Nanobody design against virulence-associated protein a

The surface this nanobody covers on virulence-associated protein a, from Hyphomicrobiales, is made of helices and neighbouring loops, with acidic side chains lying beside hydrophobic ones. All structures and binding effects described here are predicted by computation and have not been measured.

Target sequence: MKNYIAIHPGEILREEYLKEYALSAYALAKALNVPRTRIERIVAENSRITPDTALRLASFFDTTAEFWLNMQAAYDVSVLQAEKADEFSKISKFECRV

Starting nanobody: QVQLVESGGGLVQAGGSLRLSCTASGYTRSINVFAWYRQAPGKERELVAAIRLSGRTNYADSVKGRFTISRDNTKNTVSLQMDSLKPEDTAVYYCNAIQWDVVLGRYVDFWGQGTQVTVSS

Computed backbone of the complex, before any changes:
Amino acid sequence: MKNYIAIHPGEILREEYLKEYALSAYALAKALNVPRTRIERIVAENSRITPDTALRLASFFDTTAEFWLNMQAAYDVSVLQAEKADEFSKISKFECRV
Amino acid sequence: QVQLVESGGGLVQAGGSLRLSCTASGYTRSINVFAWYRQAPGKERELVAAIRLSGRTNYADSVKGRFTISRDNTKNTVSLQMDSLKPEDTAVYYCNAIQWDVVLGRYVDFWGQGTQVTVSS
Repeated sequence: MKNYIAIHPGEILREEYLKEYALSAYALAKALNVPRTRIERIVAENSRITPDTALRLASFFDTTAEFWLNMQAAYDVSVLQAEKADEFSKISKFECRV
Repeated sequence: QVQLVESGGGLVQAGGSLRLSCTASGYTRSINVFAWYRQAPGKERELVAAIRLSGRTNYADSVKGRFTISRDNTKNTVSLQMDSLKPEDTAVYYCNAIQWDVVLGRYVDFWGQGTQVTVSS
């Protein structure tokens, strides 16, 4: 069994922000001036947080955009490592000669 | 810094039950995932069960239907109820916690010291 647990940033948005502040996905989407389905998909973990969404979240929740983007990058890397580990392991290390 | 303390291990006869408990301390907030791993002598450490902050769970196939993971977010405690125990469940069981580190910009792991579970026939 794979010993890896991928954590989608939508879980963080839902559990640590929406739930904490008693905000619905609908209310957040309205506040961010984005379609409701964009936020619904993110909190359902079916869509990634794009730079546009990260900037809007940063403005509204007083975070950095990088907070959201780094979590998204960690998730993306984790998923790809699980899917393509053998492919990546075949890449030889660069040898730097002076 | 997160510290994990396990309890509840011991010796039990096959078909019996044990409940493991793990309490997190020194955390700033959100433990994103709690998990239980186990390691039998000469074997690799393997995932037994995990539970997310949302309450979503994952189980190894070998324990599904017999083990139940749960968490209490107000006490930052994770538990593993182990029913219908078999001799092959004998191992050291480790509590694991995963948390986002804002300074490092990545997830980090914390591990308990391990608790022995021995199932006799």

Residues are numbered sequentially along each chain, without an antibody numbering scheme. At the start, the binder's CDR1 loop meets target Ile5, Ile7 and Glu16, while CDR2 faces Glu11, Glu15, Glu16 and Glu45. In CDR3, Trp100 rests on target Phe67, Asn70, Met71 and Ala74. Every substitution is made in the binder and judged against the baseline, the best design so far.

1. Q: What does Ser30→Gly do in CDR1? A: Predicted affinity is essentially unchanged, so the baseline stays. The serine has no stable contact with the target, and glycine only grazes target Glu16. Nearby, binder Asn32 trades its hydrogen bond to Glu16 for packing on target Ile12, one of several adjustments that bring no net benefit.

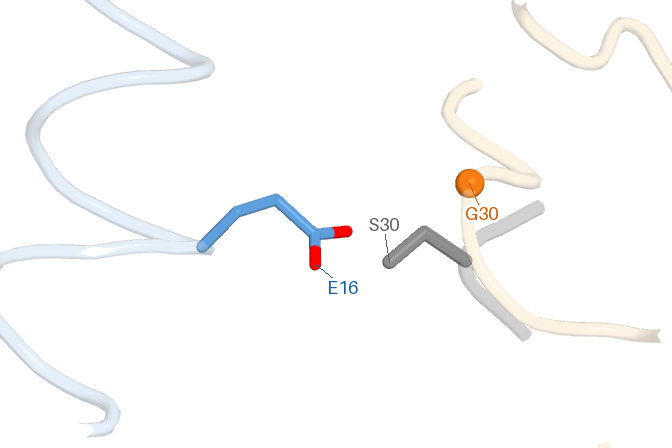
Ser30→Gly near target Glu16, with the old side chain gray, the new one orange and target residues blue. Dashes in these pictures mark polar contacts in a single prediction; a bond that most other predictions lack is treated as absent in the text.

2. Q: How does Ser54→Val fare in CDR2? A: This design is expected to be a weaker binder and is set aside. Serine lies against target Glu15, but the valine design cannot be placed on the target with confidence. A branched, nonpolar side chain may fit poorly so close to the glutamates.

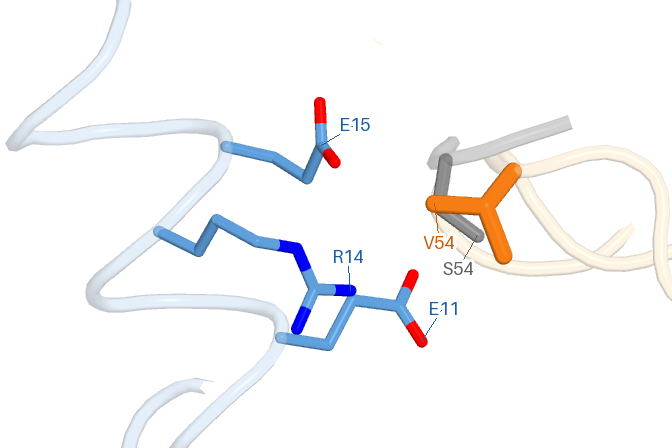
Ser54→Val with target Glu11, Arg14 and Glu15.

3. Q: What follows from Asn32→Thr in CDR1? A: Predicted affinity increases, and this becomes the baseline. Asparagine's hydrogen bond to target Glu16 gives way to threonine packing against target Ile7, and binder Val102 gains contact with target Phe67. Threonine's methyl group suits an isoleucine neighbour, so nonpolar contact may be worth more here than the lost bond.

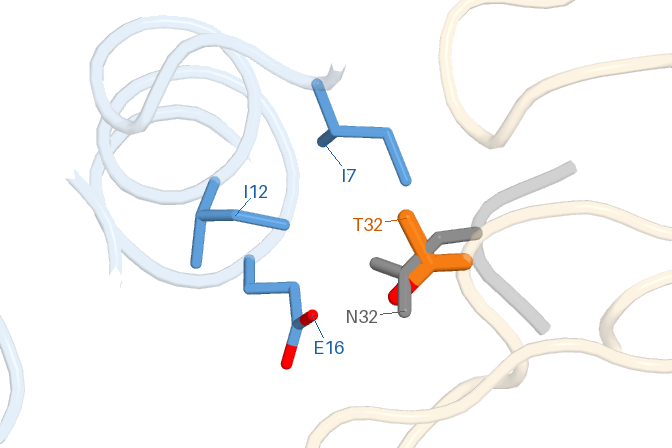
Asn32→Thr with target Ile7, Ile12 and Glu16.

4. Q: What happens with Thr32→Arg? A: Predicted affinity decreases sharply, and threonine stays. Its contact with target Ile7 is replaced by no reliable binding arrangement. Although the target offers glutamates nearby, arginine may have to bury its charge among isoleucines, which is costly.

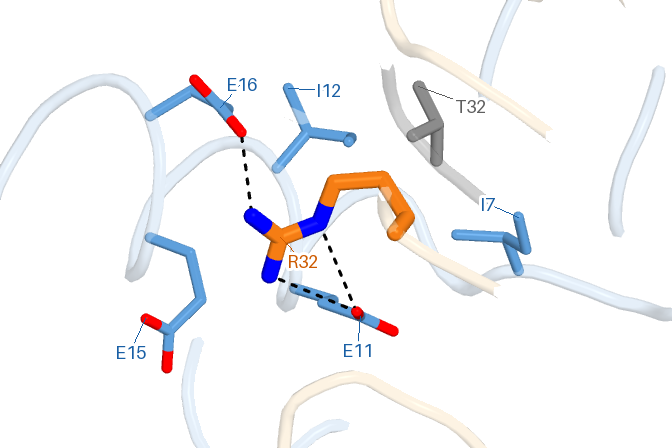
Thr32→Arg with target Ile7, Glu11, Ile12, Glu15 and Glu16.

5. Q: And Ser54→Leu, back in CDR2? A: A much weaker binder is expected, so the baseline holds. Where serine sits against target Glu15, leucine leaves the position of the whole nanobody uncertain. Taken with valine, this suggests little room for hydrophobic bulk.

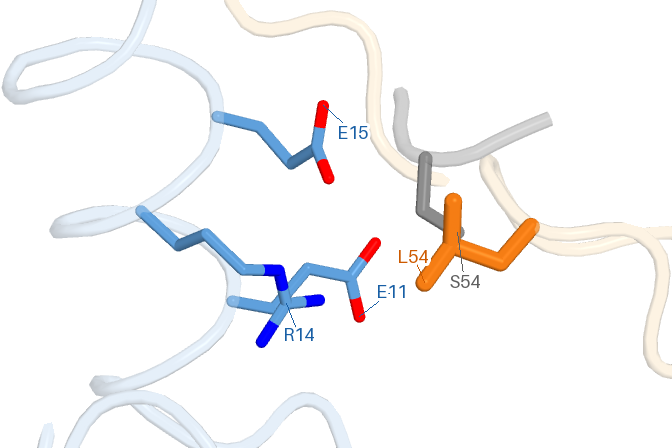
Ser54→Leu with target Glu11, Arg14 and Glu15.

6. Q: What comes of Ser30→Leu in CDR1? A: The design is expected to be a stronger binder and takes over as the baseline. Serine brushes target Glu16, and leucine brushes both Glu16 and Glu20, too little to explain the gain. Binder Arg29 now packs against target Glu16 and Phe67, while binder Val33 and Leu53 lose some packing, so the effect may come from repositioning the loop.

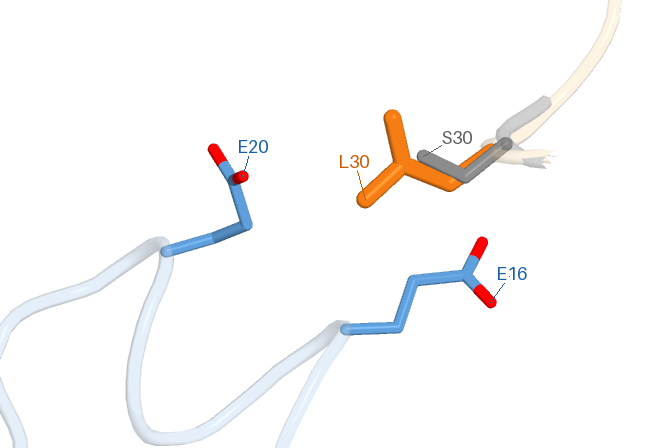
Ser30→Leu with target Glu16 and Glu20.

7. Q: How does Thr32→Arg behave with Leu30 in place? A: Predicted affinity again decreases steeply, and the substitution is dropped. Threonine packs against target Ile7, whereas arginine yields no trustworthy model of the complex. The mismatch appears to persist whether serine or leucine occupies position 30.

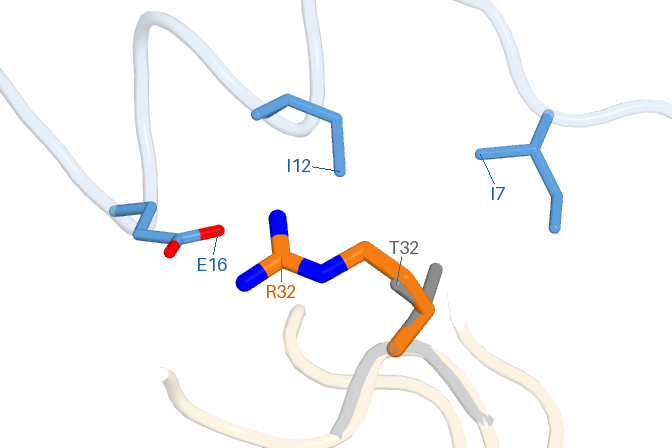
Thr32→Arg laid onto the earlier design's pose, with target Ile7, Ile12 and Glu16.

8. Q: What does Leu53→Lys do in CDR2? A: This is expected to be a far weaker binder, leaving the baseline in place. Lysine keeps leucine's packing on target Glu15, hydrogen bonds to that residue's backbone, and forms salt bridges with target Glu16 and Glu20. However, the nanobody shifts, and binder Thr32 leaves target Ile7 while binder Arg29 leaves Phe67. Exposed salt bridges compete with water and may not repay the disturbed packing.

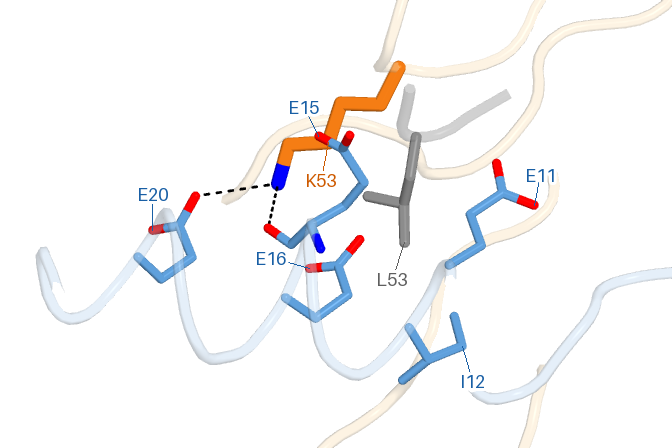
Leu53→Lys with target Glu11, Ile12, Glu15, Glu16 and Glu20.

9. Q: What about Leu30→Gly/Gly105→Asn, in CDR1 and CDR3? A: Predicted affinity decreases, and neither substitution is kept. Asn105 packs on target Asn70 and hydrogen bonds to it through its own backbone, where glycine had no lasting contact. Gly30 no longer reaches target Glu20, and binder Arg29 loses the packing that came with Leu30. Removing leucine is a plausible cause, but the pair cannot be separated.

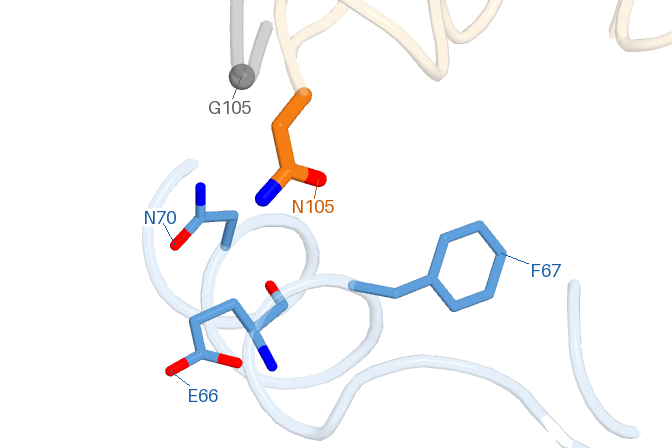
Gly105→Asn with target Glu66, Phe67 and Asn70.

10. Q: How does Gly105→Asn/Tyr107→Glu perform in CDR3? A: The expectation is a weaker binder, so the baseline is unchanged. Asn105 reaches target Asn70 and hydrogen bonds to the backbone of Glu66. Tyr107 had packed on target Ile7, but glutamate merely skims Ile5, Ala6 and Ile7, and the nanobody shifts. A carboxylate is a poor substitute for a ring on a nonpolar patch, though its share of the loss is not isolated.

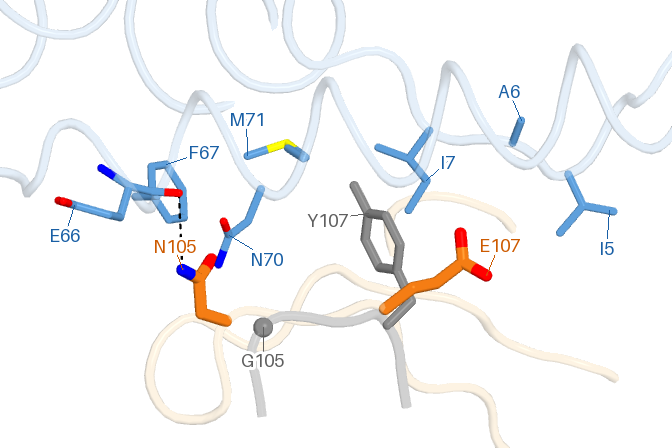
Gly105→Asn/Tyr107→Glu with target Ile5, Ala6, Ile7, Glu66, Phe67, Asn70 and Met71.

11. Q: What is the effect of Ser54→Gly? A: Predicted affinity holds about level, and serine remains. The backbone hydrogen bond from position 54 to target Glu11 disappears, leaving only slight contact with Glu11 and Glu15. Since glycine is tolerated and valine and leucine are not, small size seems to matter more than the hydroxyl.

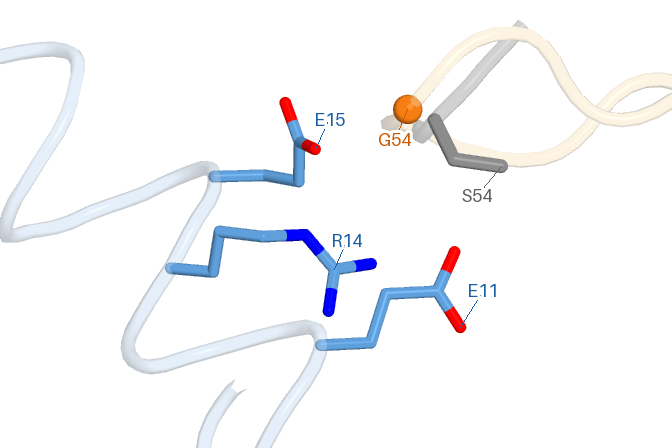
Ser54→Gly with target Glu11, Arg14 and Glu15.

12. Q: What results from Thr32→Tyr/Gly105→Asn? A: Predicted affinity increases, and both substitutions enter the baseline. In place of threonine's contact with target Ile7, tyrosine packs against Ile12, Glu16 and Met71 and hydrogen bonds to Glu16, while binder Val33 regains Ile7. Asn105 adds packing and a backbone hydrogen bond with target Asn70. An uncharged ring with a polar tip suits this boundary between nonpolar and acidic surface, but this design alone cannot divide the credit.

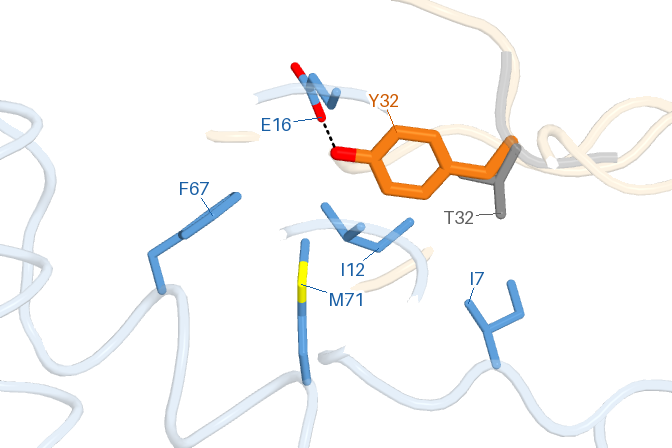
Thr32→Tyr with target Ile7, Ile12, Glu16, Phe67 and Met71.

13. Q: Where does Ser54→Thr/Arg56→Ile lead in CDR2? A: It gives what is expected to be a weaker binder, and is not carried forward. Threonine still packs on target Glu11 and Glu15 but lacks serine's hydrogen bonds to Glu11. Isoleucine makes no stable contact, giving up arginine's salt bridge to target Glu45 while removing a like-charge approach to target Arg14. Either the added branch at 54 or the lost charge at 56 could be responsible.

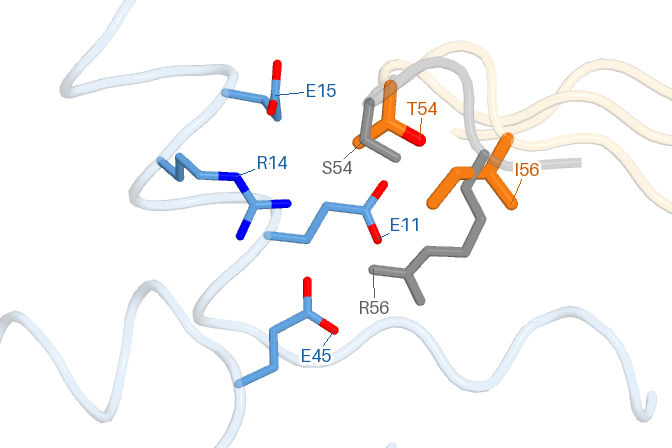
Ser54→Thr/Arg56→Ile with target Glu11, Arg14, Glu15 and Glu45.

14. Q: What does Tyr32→Ala show? A: Predicted affinity decreases, so tyrosine is retained. Alanine makes only glancing contact with target Ile7 and Ile12, losing the ring's packing and its hydrogen bond to Glu16. Because Asn105 is present in both designs, this comparison shows that Tyr32 itself contributes to the predicted binding.

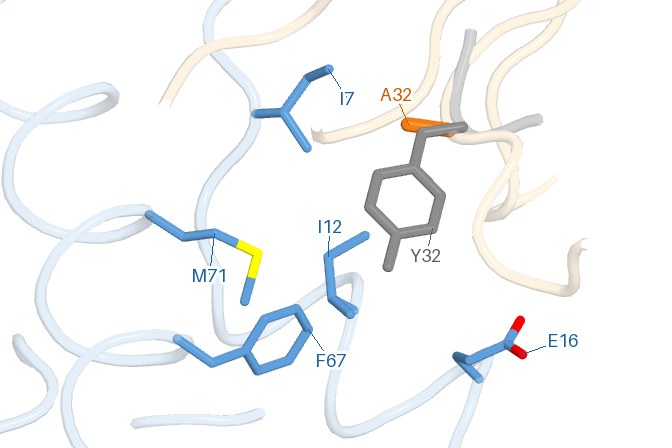
Tyr32→Ala with target Ile7, Ile12, Glu16, Phe67 and Met71.

15. Q: How does Arg52→His turn out in CDR2? A: A stronger binder is expected, and it becomes the baseline. Arginine has a salt bridge to target Glu11 and a hydrogen bond to the backbone of Ala6; histidine gives these up but packs on and hydrogen bonds to Glu11. Binder Leu47, in the framework, now meets target Asn3 and Ile5, and binder Asn58 hydrogen bonds to the backbone of Tyr4. The shorter side chain may let the target's N-terminal loop settle closer.

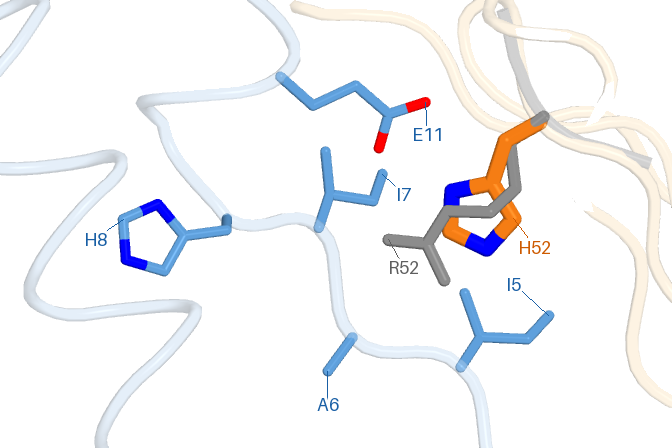
Arg52→His with target Ile5, Ala6, Ile7, His8 and Glu11.

16. Q: What changes with Asn58→Asp in CDR2? A: Predicted affinity stays about the same, and the baseline keeps asparagine. Hydrogen bonds to target Asn3 and the Tyr4 backbone are exchanged for packing and a salt bridge with target Lys2. The two sets of polar contacts appear to be of similar value.

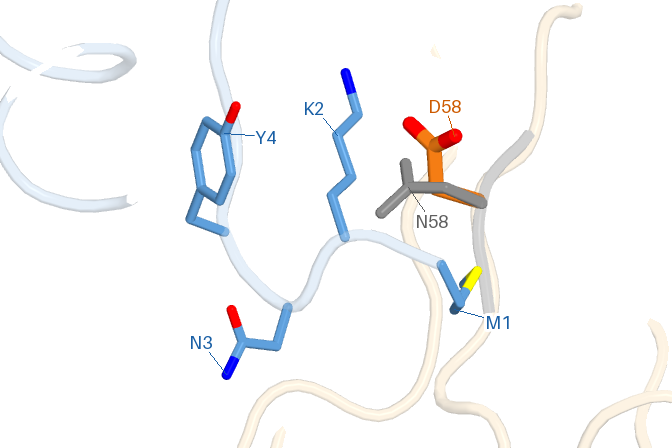
Asn58→Asp with target Met1, Lys2, Asn3 and Tyr4.

17. Q: What does Tyr59→Leu do in CDR2? A: The design is expected to bind about as well as the baseline, which stands. Both side chains only graze target Asn3, suggesting that this position is peripheral. New packing between binder Asn105 and target Glu66 brings no clear gain.

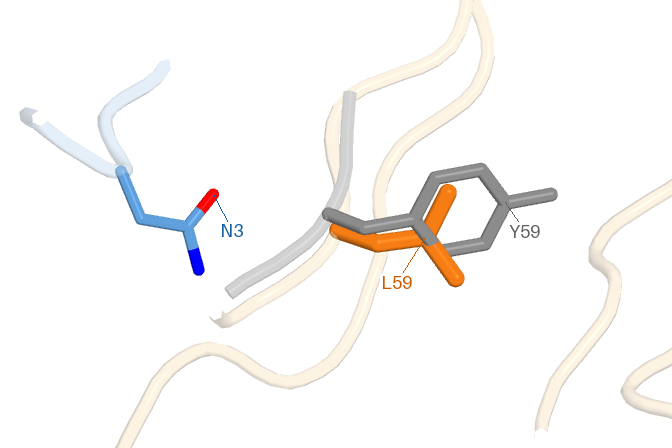
Tyr59→Leu with target Asn3.

The best design overall is design 15, which carries Ser30→Leu/Asn32→Tyr/Arg52→His/Gly105→Asn. It is expected to be a far stronger binder than the starting nanobody, and its interface is modelled with confidence.

Final sequence: QVQLVESGGGLVQAGGSLRLSCTASGYTRLIYVFAWYRQAPGKERELVAAIHLSGRTNYADSVKGRFTISRDNTKNTVSLQMDSLKPEDTAVYYCNAIQWDVVLNRYVDFWGQGTQVTVSS

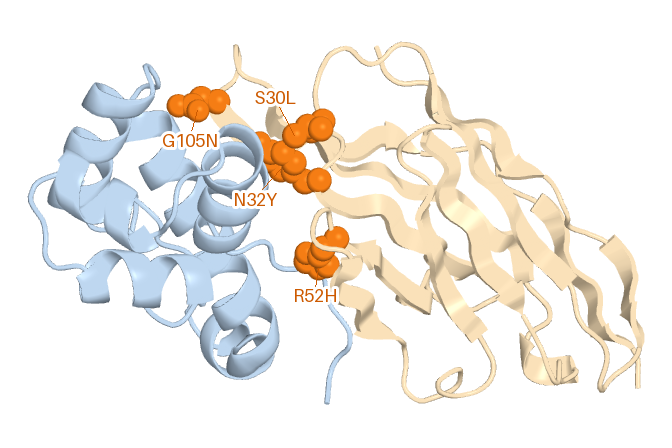
The whole final complex, with the target pale blue, the binder pale orange and side chains that differ from the start as orange spheres.

For this target, the predictions favor covering the nonpolar patches while meeting the glutamates with well-fitted polar groups. Binder Tyr32 shows this best, spanning target Ile12 and Met71 while hydrogen bonding to Glu16. Binder Trp100 covers target Phe67, Asn70 and Met71, and Tyr107 covers Ile7 and Ala74. Binder Val33, Leu47, Ala50 and Ile98 gather around target Ile5, although these four and Trp100 are never varied.

Along the acidic edge, the predictions favor leucine at binder positions 30 and 53, histidine at 52 and a small residue at 54. Arg56 pairs with target Glu11 and Glu45 and Asn105 meets Asn70, but neither is tested alone. Position 58 accepts asparagine or aspartate, and 59 tolerates leucine.

The predictions disfavor arginine or alanine at 32, lysine at 53 and hydrophobic bulk at 54, with more tentative evidence against glutamate at 107 and isoleucine at 56. On this acidic surface, added positive charge is no guarantee of higher predicted affinity, and the favored designs are those whose side chains fit the local shape.